# Side-chain substitutions in a minibinder designed against adenylyl-sulfate kinase

The target is adenylyl-sulfate kinase from Pseudomonadota, an enzyme of sulfate assimilation, and the sequence used may cover only one domain.

Target sequence: MIVWLIGMSGAGKSEIGRQLYRQMKAKNPATVFVDGDEIREVFRTDQSEADYSIEGRRRNADRIQAICKWLESQNIDVVCCVLSIFPESLGWNRENFSDYFEVFVDAPMDDLVERNPKNLYRLAIEGKMKNVVGVDIEFVPPANPDMTFLNGRPFRSAQEMAAEIMQQLEKRKRVE

The starting design is a helical minibinder of 63 residues: MKKRELFKKLKLSQAEQLYFAISLKEKYSPEEIDAMTKEDLQKFYEELKGDPKEKELIEKRKQ

The predicted pose of the binder on its target:
């Protein structure tokens, strides 16, 4: 099972993803968490402006897909948190993962700004940072997610939203 | 979602929407923002259009 959480910086996908990972791992110890920022740290693809260019983001997206496919081939469940700006990559996921569930974590622009501790969006708008999705690179929302959250109002905890994802995964198993 | 409806009506780019959010937060408290009507928000945008940064973002939208 691959659960793919998509959202802009500050949307809350990592908080929801970590709670989902905990809940999934309690039922299946062969569960791992894949976070796009952590993968960049491991491979040192967080070093330059070019690492965040469209080409750099393509390379990182391809790497994450390869890692998730490798884990799936070993019967490991994966919770994956990535920004995801390439519609064709999401299409590849549906065609190539045997059991795939896609979650869009949407958020109001106020919340994206509020939750960003390094002022990412302000710096990008001021021209002090380049290759920021939402400013100089367009964010393309997923066209057909299996589930969408508006992570704003009414407020729900990351634990509650993860539990809703768990319920949808259980329902999906009974239908299949 | 008064702001999201306004952004769609005005066809603001993602960068303009973020700049709107940043600029609104700089001028008003969270309580004041929650109390704003669609008309208040539109008036704020008309004032924001005079800002050099917003003018720059509008030109980028046309490209």
């Amino acid at each position: 099972m691959i659960v793919w959480l998509i959202g802009m910086s500050g949307a809350g996908k990592s908080e929801i993803g970590r709670q989902l990972y905990r809940q999934m791992k309690a039922k299946n110890p062969a569960t791992v968490f894949v976070d796009g920022d952590e993968i960049r740290e491991v491979f040192r693809t967080d070093q330059s402006e070019a690492d965040y260019s469209i080409e750099g983001r393509r390379r990182n997206a391809d790497r994450i897909q390869a890692i998730c496919k490798w884990l799936e081939s070993q019967n490991i469940d994966v919770v994956c948190c990535v920004l995801s700006i390439f519609p064709e990559s999401l299409g590849w996921n549906r065609e190539n993962f045997s059991d795939y569930f896609e979650v869009f974590v949407d958020a109001p622009m106020d919340d994206l700004v509020e939750r960003n501790p390094k002022n990412l969006y302000r710096l990008a708008i001021e021209g002090k940072m380049k290759n920021v999705v939402g400013v100089d690179i367009e964010f393309v929302p997923p066209a057909n997610p299996d589930m969408t959250f508006l992570n704003g109002r009414p407020f729900r905890s990351a634990q509650e939203m993860a539990a809703e994802i768990m319920q949808q995964l259980e329902k999906r198993k009974r239908v299949e | 979602m008064k702001k999201r409806e306004l952004f769609k009506k005005l066809k603001l780019s993602q960068a303009e929407q973020l700049y709107f959010a940043i600029s609104l937060k700089e001028k008003y408290s969270p309580e004041e923002i929650d109390a704003m009507t669609k008309e208040d928000l539109q008036k704020f945008y008309e004032e924001l259009k005079g800002d050099p940064k917003e003018k720059e973002l509008i030109e980028k939208r046309k490209q």

The site on the target combines a nonpolar patch (Met109, Val113, Tyr121 and Ile125), charged side chains (Asp106, Asp110, Glu114 and Arg122) and a loop running through Gly134 and Phe139. The binder lays its second helix across this surface, with further contacts from its amino terminus and fifth helix. All structures and outcomes here are computed predictions, and none is measured. Each variant is built on, and compared with, the best design so far, called the incumbent. Substitutions always refer to the binder.

## Gln14Arg and Ile22Ala

The variant carrying Gln14Arg and Ile22Ala ranks far lower than the starting design. Arg14 gives up glutamine's hydrogen bond to the target's Phe139 backbone and forms a salt bridge with Asp106, which binder Arg4 abandons. Ala22 keeps the target's Val113 and Tyr121 but exchanges Arg122 for Ile125. The pose shifts, and binder Ala15 loses its backbone hydrogen bond to Gly134, so the new salt bridge apparently cannot repay the disruption.

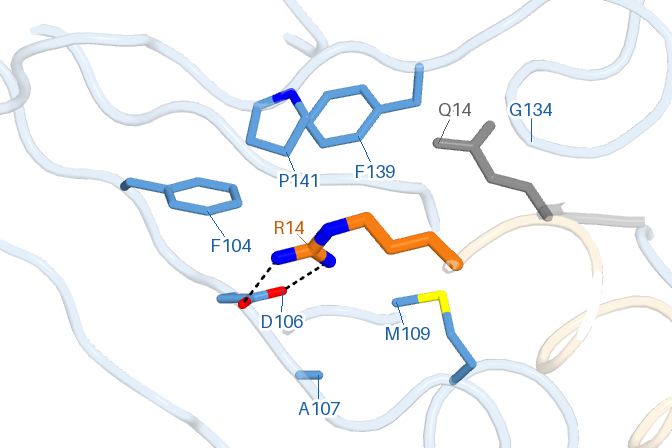
Gln14Arg near target Asp106, Met109 and Phe139, with the old side chain gray, the new one orange and target residues blue. Dashes in these pictures mark polar contacts in a single prediction; the text goes by what most predictions agree on, which may be fewer bonds.

## Arg4His and Phe7Ile

Arg4His with Phe7Ile brings a large predicted loss, and the binder can no longer be placed reliably. Arg4 in the first helix pairs with the target's Asp106 and hydrogen-bonds to the Ala107 backbone, whereas Phe7 only grazes Met109. Histidine, shorter and mostly neutral, probably cannot do both of arginine's jobs.

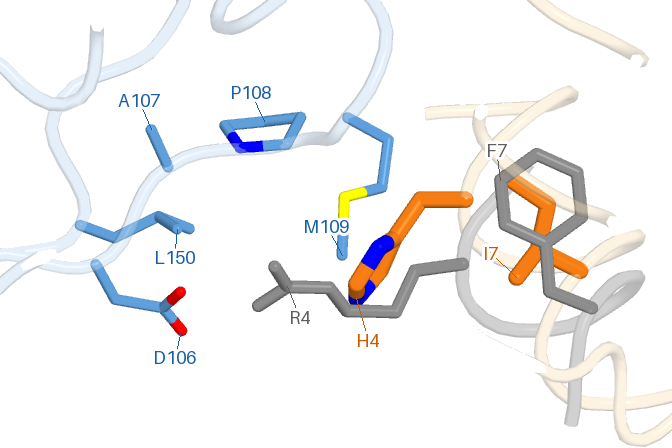
Arg4His and Phe7Ile beside target Asp106, Ala107 and Met109.

## Leu18Ile and Ile22Thr

With Leu18Ile and Ile22Thr, predicted binding is much weaker and the orientation uncertain. These positions sit a helical turn apart: Leu18 rests against the target's Met109, Tyr121 and Gly134, and Ile22 against Val113, Tyr121 and Arg122. Isoleucine branches closer to the backbone than leucine, and threonine is smaller and more polar than isoleucine, so either change could spoil the fit.

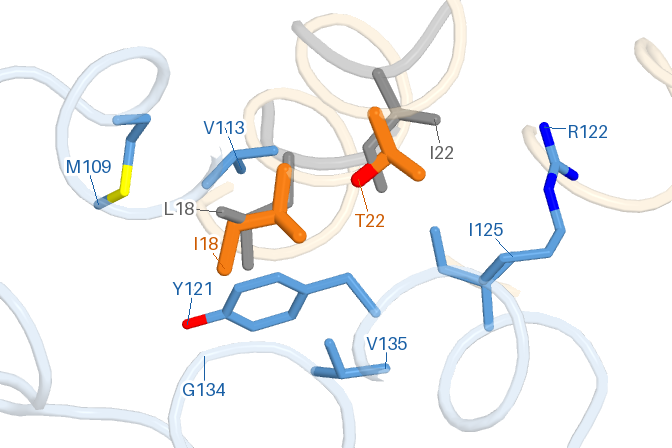
Leu18Ile and Ile22Thr among target Met109, Val113, Tyr121 and Arg122.

## Arg4Met and Lys25His

The calculation strongly disfavors Arg4Met with Lys25His and finds no dependable arrangement. The original residues form salt bridges with the target's Asp106 and Glu114, respectively. Neither replacement carries a reliable positive charge, which plausibly costs the binder two anchors at once.

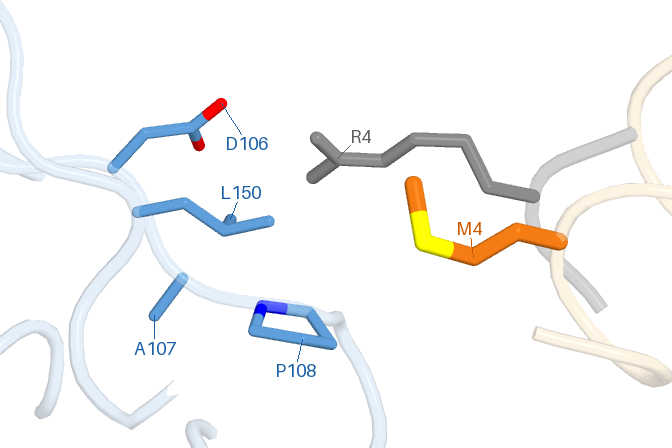
Arg4Met near target Asp106 and Ala107.

## Gln17Met and Leu18Lys

Combining Gln17Met and Leu18Lys makes the modelled interaction much weaker, leaving its geometry unresolved. Both original side chains touch the target's Met109. Lysine at position 18 would bring a charge into largely nonpolar surroundings, a likely penalty, although the methionine may also contribute.

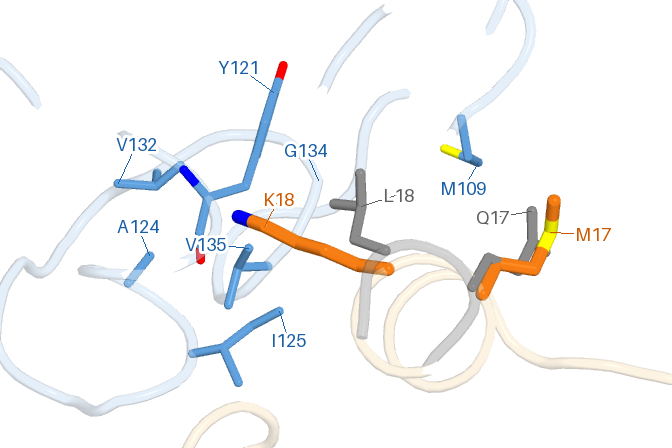
Leu18Lys and Gln17Met near target Met109, Tyr121 and Gly134, with the variant overlaid on the earlier design's pose.

## Gln17Glu and Asp34Glu

Gln17Glu together with Asp34Glu ranks far below the incumbent, with no trustworthy placement. Gln17 lies against the target's Met109, while Asp34 in the third helix has no lasting contact. A negative charge may be unwelcome beside methionine and the neighboring Asp110, but the contacts do not establish the cause.

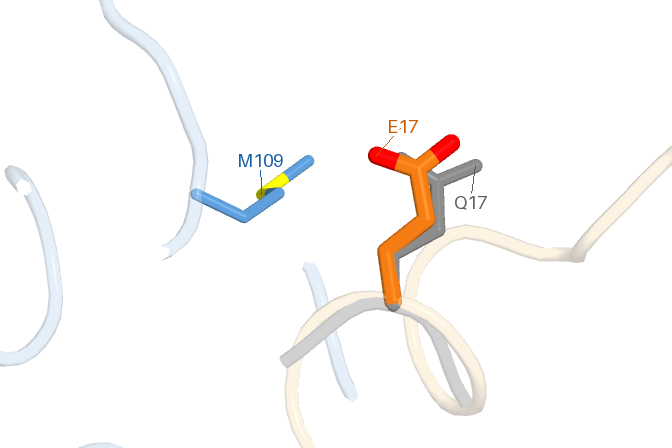
Gln17Glu beside target Met109.

## Leu18Tyr, Ile22Leu and Lys53Ile

A large predicted loss follows Leu18Tyr, Ile22Leu and Lys53Ile, and the complex is poorly defined. Tyrosine may be too bulky between the target's Met109 and Tyr121, and leucine alters the shape presented to Val113. Isoleucine cannot reproduce Lys53's hydrogen bond to the target's Ile125 backbone, though whether that matters is unclear.

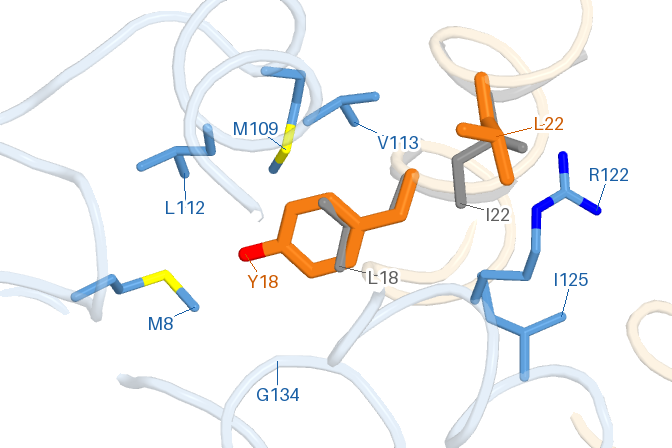
Leu18Tyr and Ile22Leu near target Met109, Val113 and Arg122.

## Arg4Asn and Asp34Glu

Predicted binding is far weaker with Arg4Asn and Asp34Glu, and no clear docking emerges. Asparagine has neither the charge nor the length that arginine uses to engage the target's Asp106 and Ala107. This is the more obvious suspect, although Asp34Glu now appears in two losing variants.

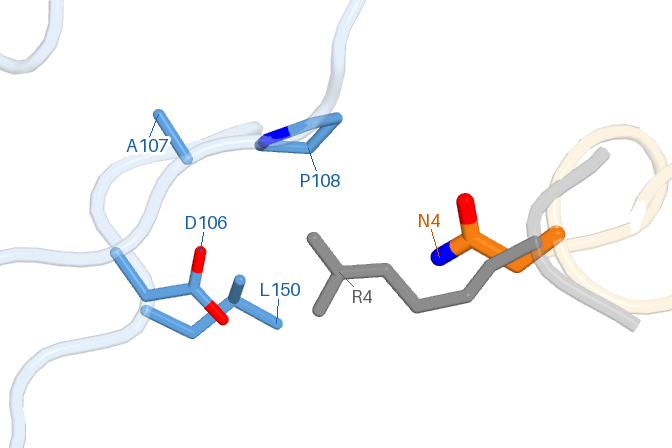
Arg4Asn beside target Asp106 and Ala107.

## Gln17Arg and Ile22Lys

Gln17Arg with Ile22Lys is heavily disfavored by the calculation, which leaves the binder's position in doubt. Both substitutions put positive charge against nonpolar target residues, Met109 for position 17 and Val113 and Tyr121 for position 22. Lys22 might also be repelled by the target's Arg122.

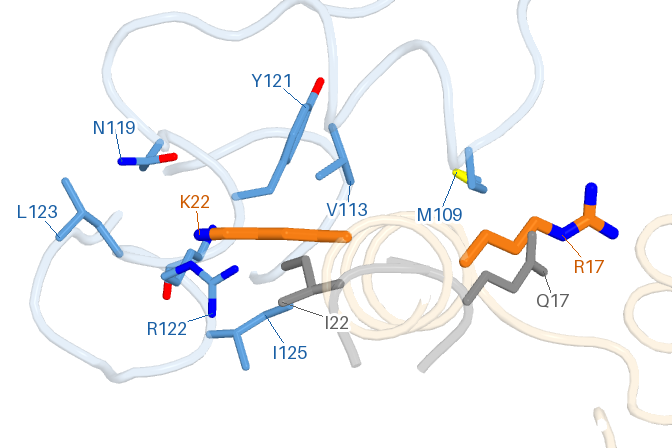
Ile22Lys and Gln17Arg near target Met109, Val113, Tyr121 and Arg122, with the variant superimposed on the earlier design's pose.

## Gln17Tyr and Lys53Thr

The modelled interaction gets much weaker with Gln17Tyr and Lys53Thr, and no settled pose results. A rigid ring may fit poorly where glutamine meets the target's Met109, while threonine may be too short to reach Ile125 from the fifth helix. The two effects cannot be separated.

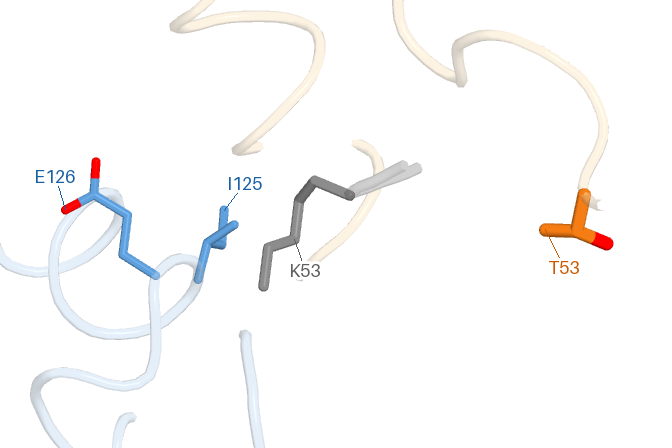
Lys53Thr near target Ile125 and Glu126, with the variant laid over the earlier design's pose.

## Glu16Leu and Ile22Ala

Glu16Leu paired with Ile22Ala ranks much lower and cannot be docked with confidence. Glu16 makes no persistent target contact, whereas alanine removes most of the side chain facing the target's Val113, Tyr121 and Arg122. Both variants containing Ala22 lose heavily, which suggests that this space needs filling.

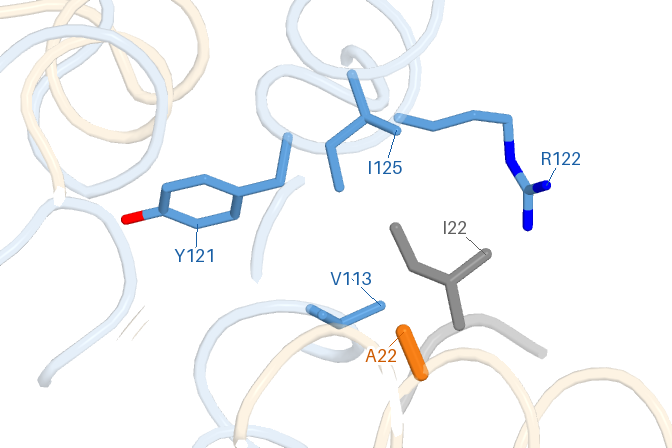
Ile22Ala facing target Val113, Tyr121 and Arg122, with the variant placed on the earlier design's pose.

## Arg4Lys and Ile22Tyr

Arg4Lys and Ile22Tyr produce a large predicted loss and an indeterminate interface. Lysine retains the charge but lacks arginine's broad guanidinium group, which suits simultaneous bonding to the target's Asp106 and Ala107. Tyrosine may crowd the target's Tyr121 and Arg122, so this variant does not show whether lysine alone is tolerated.

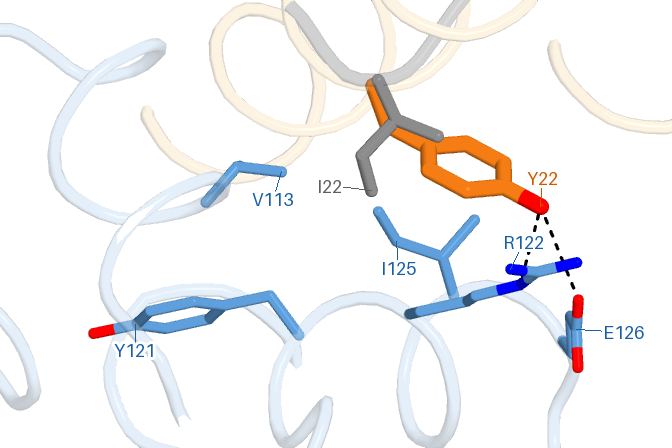
Ile22Tyr among target Val113, Tyr121 and Arg122.

## Lys3Phe, Gln14Asn and Leu18Thr

The combination of Lys3Phe, Gln14Asn and Leu18Thr is strongly disfavored by the calculation, with no credible pose. Phenylalanine offers no polar partner for the target's Asp110, asparagine may fall short of the Phe139 backbone, and threonine supplies less nonpolar surface to Met109 and Tyr121. Any of these could account for the result.

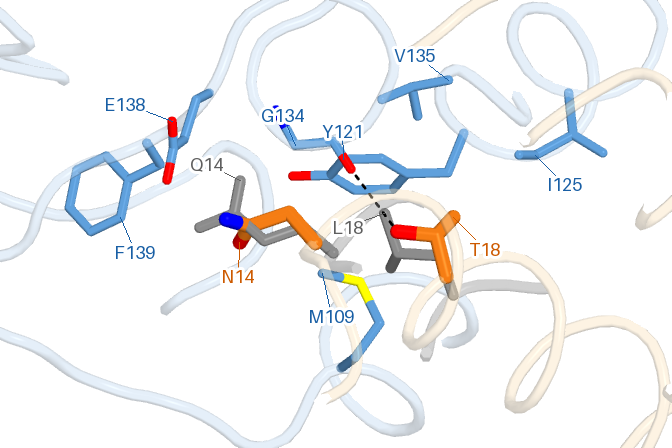
Leu18Thr and Gln14Asn near target Met109, Tyr121, Gly134 and Phe139.

## Tyr19Trp and Lys53Leu

Tyr19Trp with Lys53Leu ranks higher, and this variant becomes the incumbent. Trp19 keeps tyrosine's contact with the target's Ile125 while offering a larger ring. Leu53 gives up the hydrogen bond to the Ile125 backbone and lies against Glu126, so that bond is dispensable here. Better nonpolar coverage of this end of the target helix is a plausible explanation, though neither substitution is tested alone.

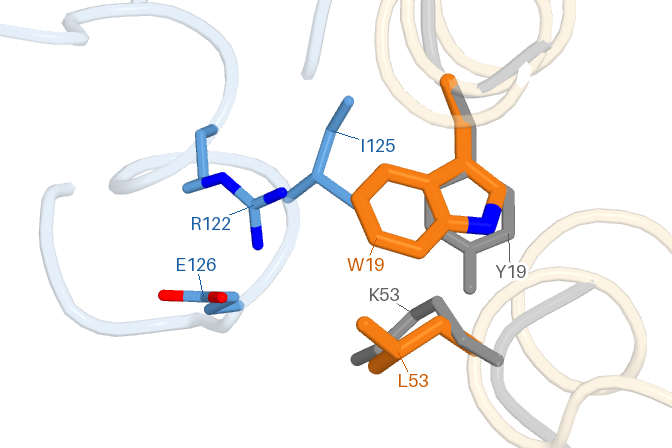
Lys53Leu and Tyr19Trp around target Arg122, Ile125 and Glu126.

## Leu18Tyr, Ile22Leu and Glu26Lys

Adding Leu18Tyr, Ile22Leu and Glu26Lys makes predicted binding much weaker and the placement unreliable. The first two again reshape the side chains that meet the target's Met109, Val113 and Tyr121. The third reverses the charge of a residue paired with the target's Arg122, probably turning attraction into repulsion.

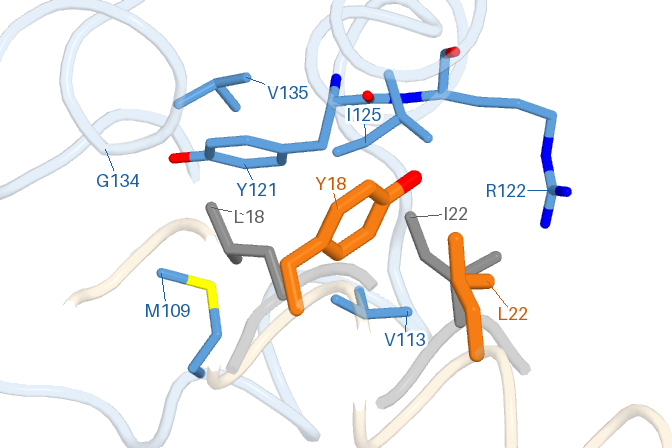
Leu18Tyr and Ile22Leu beside target Met109, Val113, Tyr121 and Arg122.

## Lys25Arg and Glu54Met

Lys25Arg and Glu54Met give a predicted gain and are both carried forward. Arg25 preserves the salt bridge to the target's Glu114, and its guanidinium group offers more ways to hydrogen-bond with a carboxylate. Position 54 has no stable target contact before or after. Elsewhere, binder Asp34 gains a salt bridge with the target's Arg153, which may help but cannot be traced to either substitution.

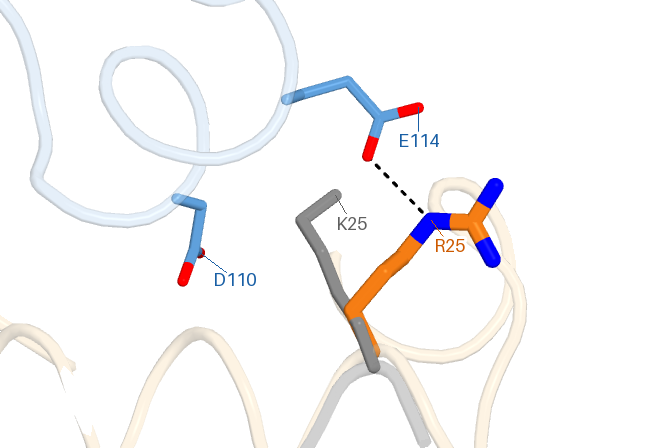
Lys25Arg near target Asp110 and Glu114.

## Lys3Gln, Ser23Val and Glu26Asp

The modelled interaction gets stronger with Lys3Gln, Ser23Val and Glu26Asp, and all three enter the incumbent. Gln3 replaces the salt bridge to the target's Asp110 with a hydrogen bond, the shorter Asp26 still pairs with Arg122, and position 23 remains without a regular target contact. Binder Phe7, Ala21 and Arg25 gain contacts with Met109, Val113 and Asp110, respectively, while Trp19 loses one with Arg122. The binder may therefore sit more snugly, although no single substitution can be credited.

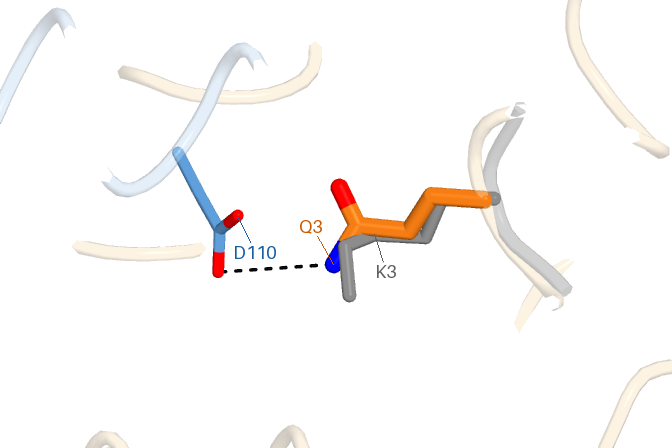
Lys3Gln beside target Asp110.

## Arg4Gln and Gln17Phe

Arg4Gln with Gln17Phe ranks far lower, so the incumbent stands. Gln4 holds neither of arginine's bonds to the target's Asp106 and Ala107. Phe17 still touches Met109, and binder Gln14 now does too, but Phe7 loses Met109 and Ala21 loses both Met109 and Val113. The ring may prop the helix away from the target just as the arginine anchor disappears.

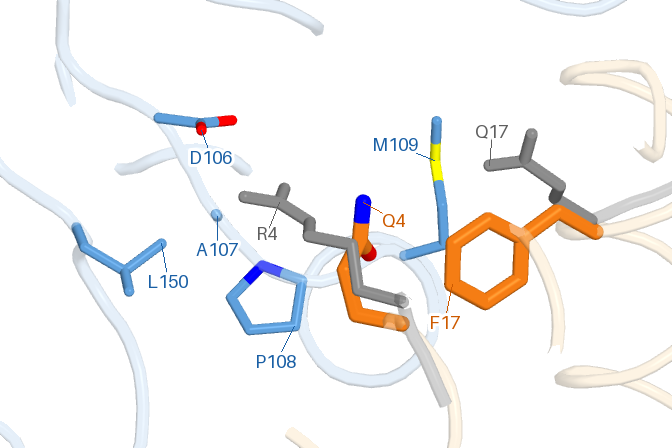
Arg4Gln and Gln17Phe near target Asp106, Ala107 and Met109.

## The resulting design

The best design overall carries Lys3Gln, Tyr19Trp, Ser23Val, Lys25Arg, Glu26Asp, Lys53Leu and Glu54Met. It ranks far higher than the start, and its interface is predicted with confidence.

Final sequence: MKQRELFKKLKLSQAEQLWFAIVLRDKYSPEEIDAMTKEDLQKFYEELKGDPLMKELIEKRKQ

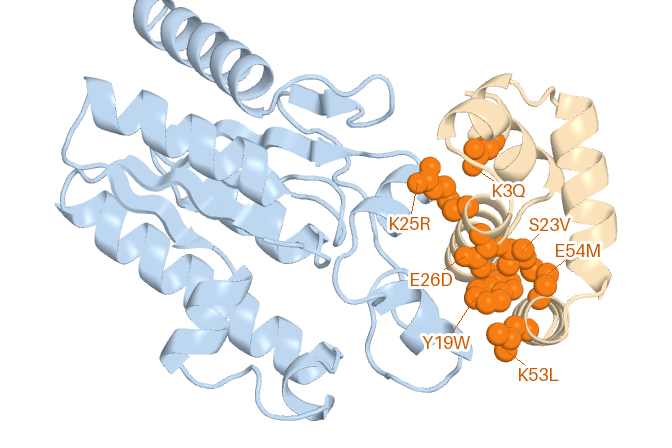
The whole final complex, with the target pale blue, the binder pale orange and the side chains that differ from the start as orange spheres.

## What the predictions favor at this site

The predictions favor a closely fitted nonpolar center, with binder Leu18 and Ile22 covering the target's Met109, Val113 and Tyr121, and a small Ala21 alongside. Binder Arg4 bonds to Asp106 and the Ala107 backbone, Gln14 and Ala15 hold the target backbone at Phe139 and Gly134, and a neutral, flexible Gln17 meets Met109. Every variant that alters position 4, 14, 17, 18 or 22 ranks far lower, even when the replacement is conservative. Because substitutions always come in groups, these individual preferences remain inferences.

The predicted gains arise at the rim. There the calculation favors tryptophan at 19 and leucine at 53 around the target's Ile125, a hydrogen-bond donor at 3 for Asp110, arginine at 25 for Glu114, and an acidic residue at 26 for Arg122, with binder Asp34 also pairing with Arg153. The changes to avoid, on this computed evidence, are resizing or charging the central side chains, placing a ring or a charge at 17, replacing Arg4, and setting a positive charge opposite the target's Arg122.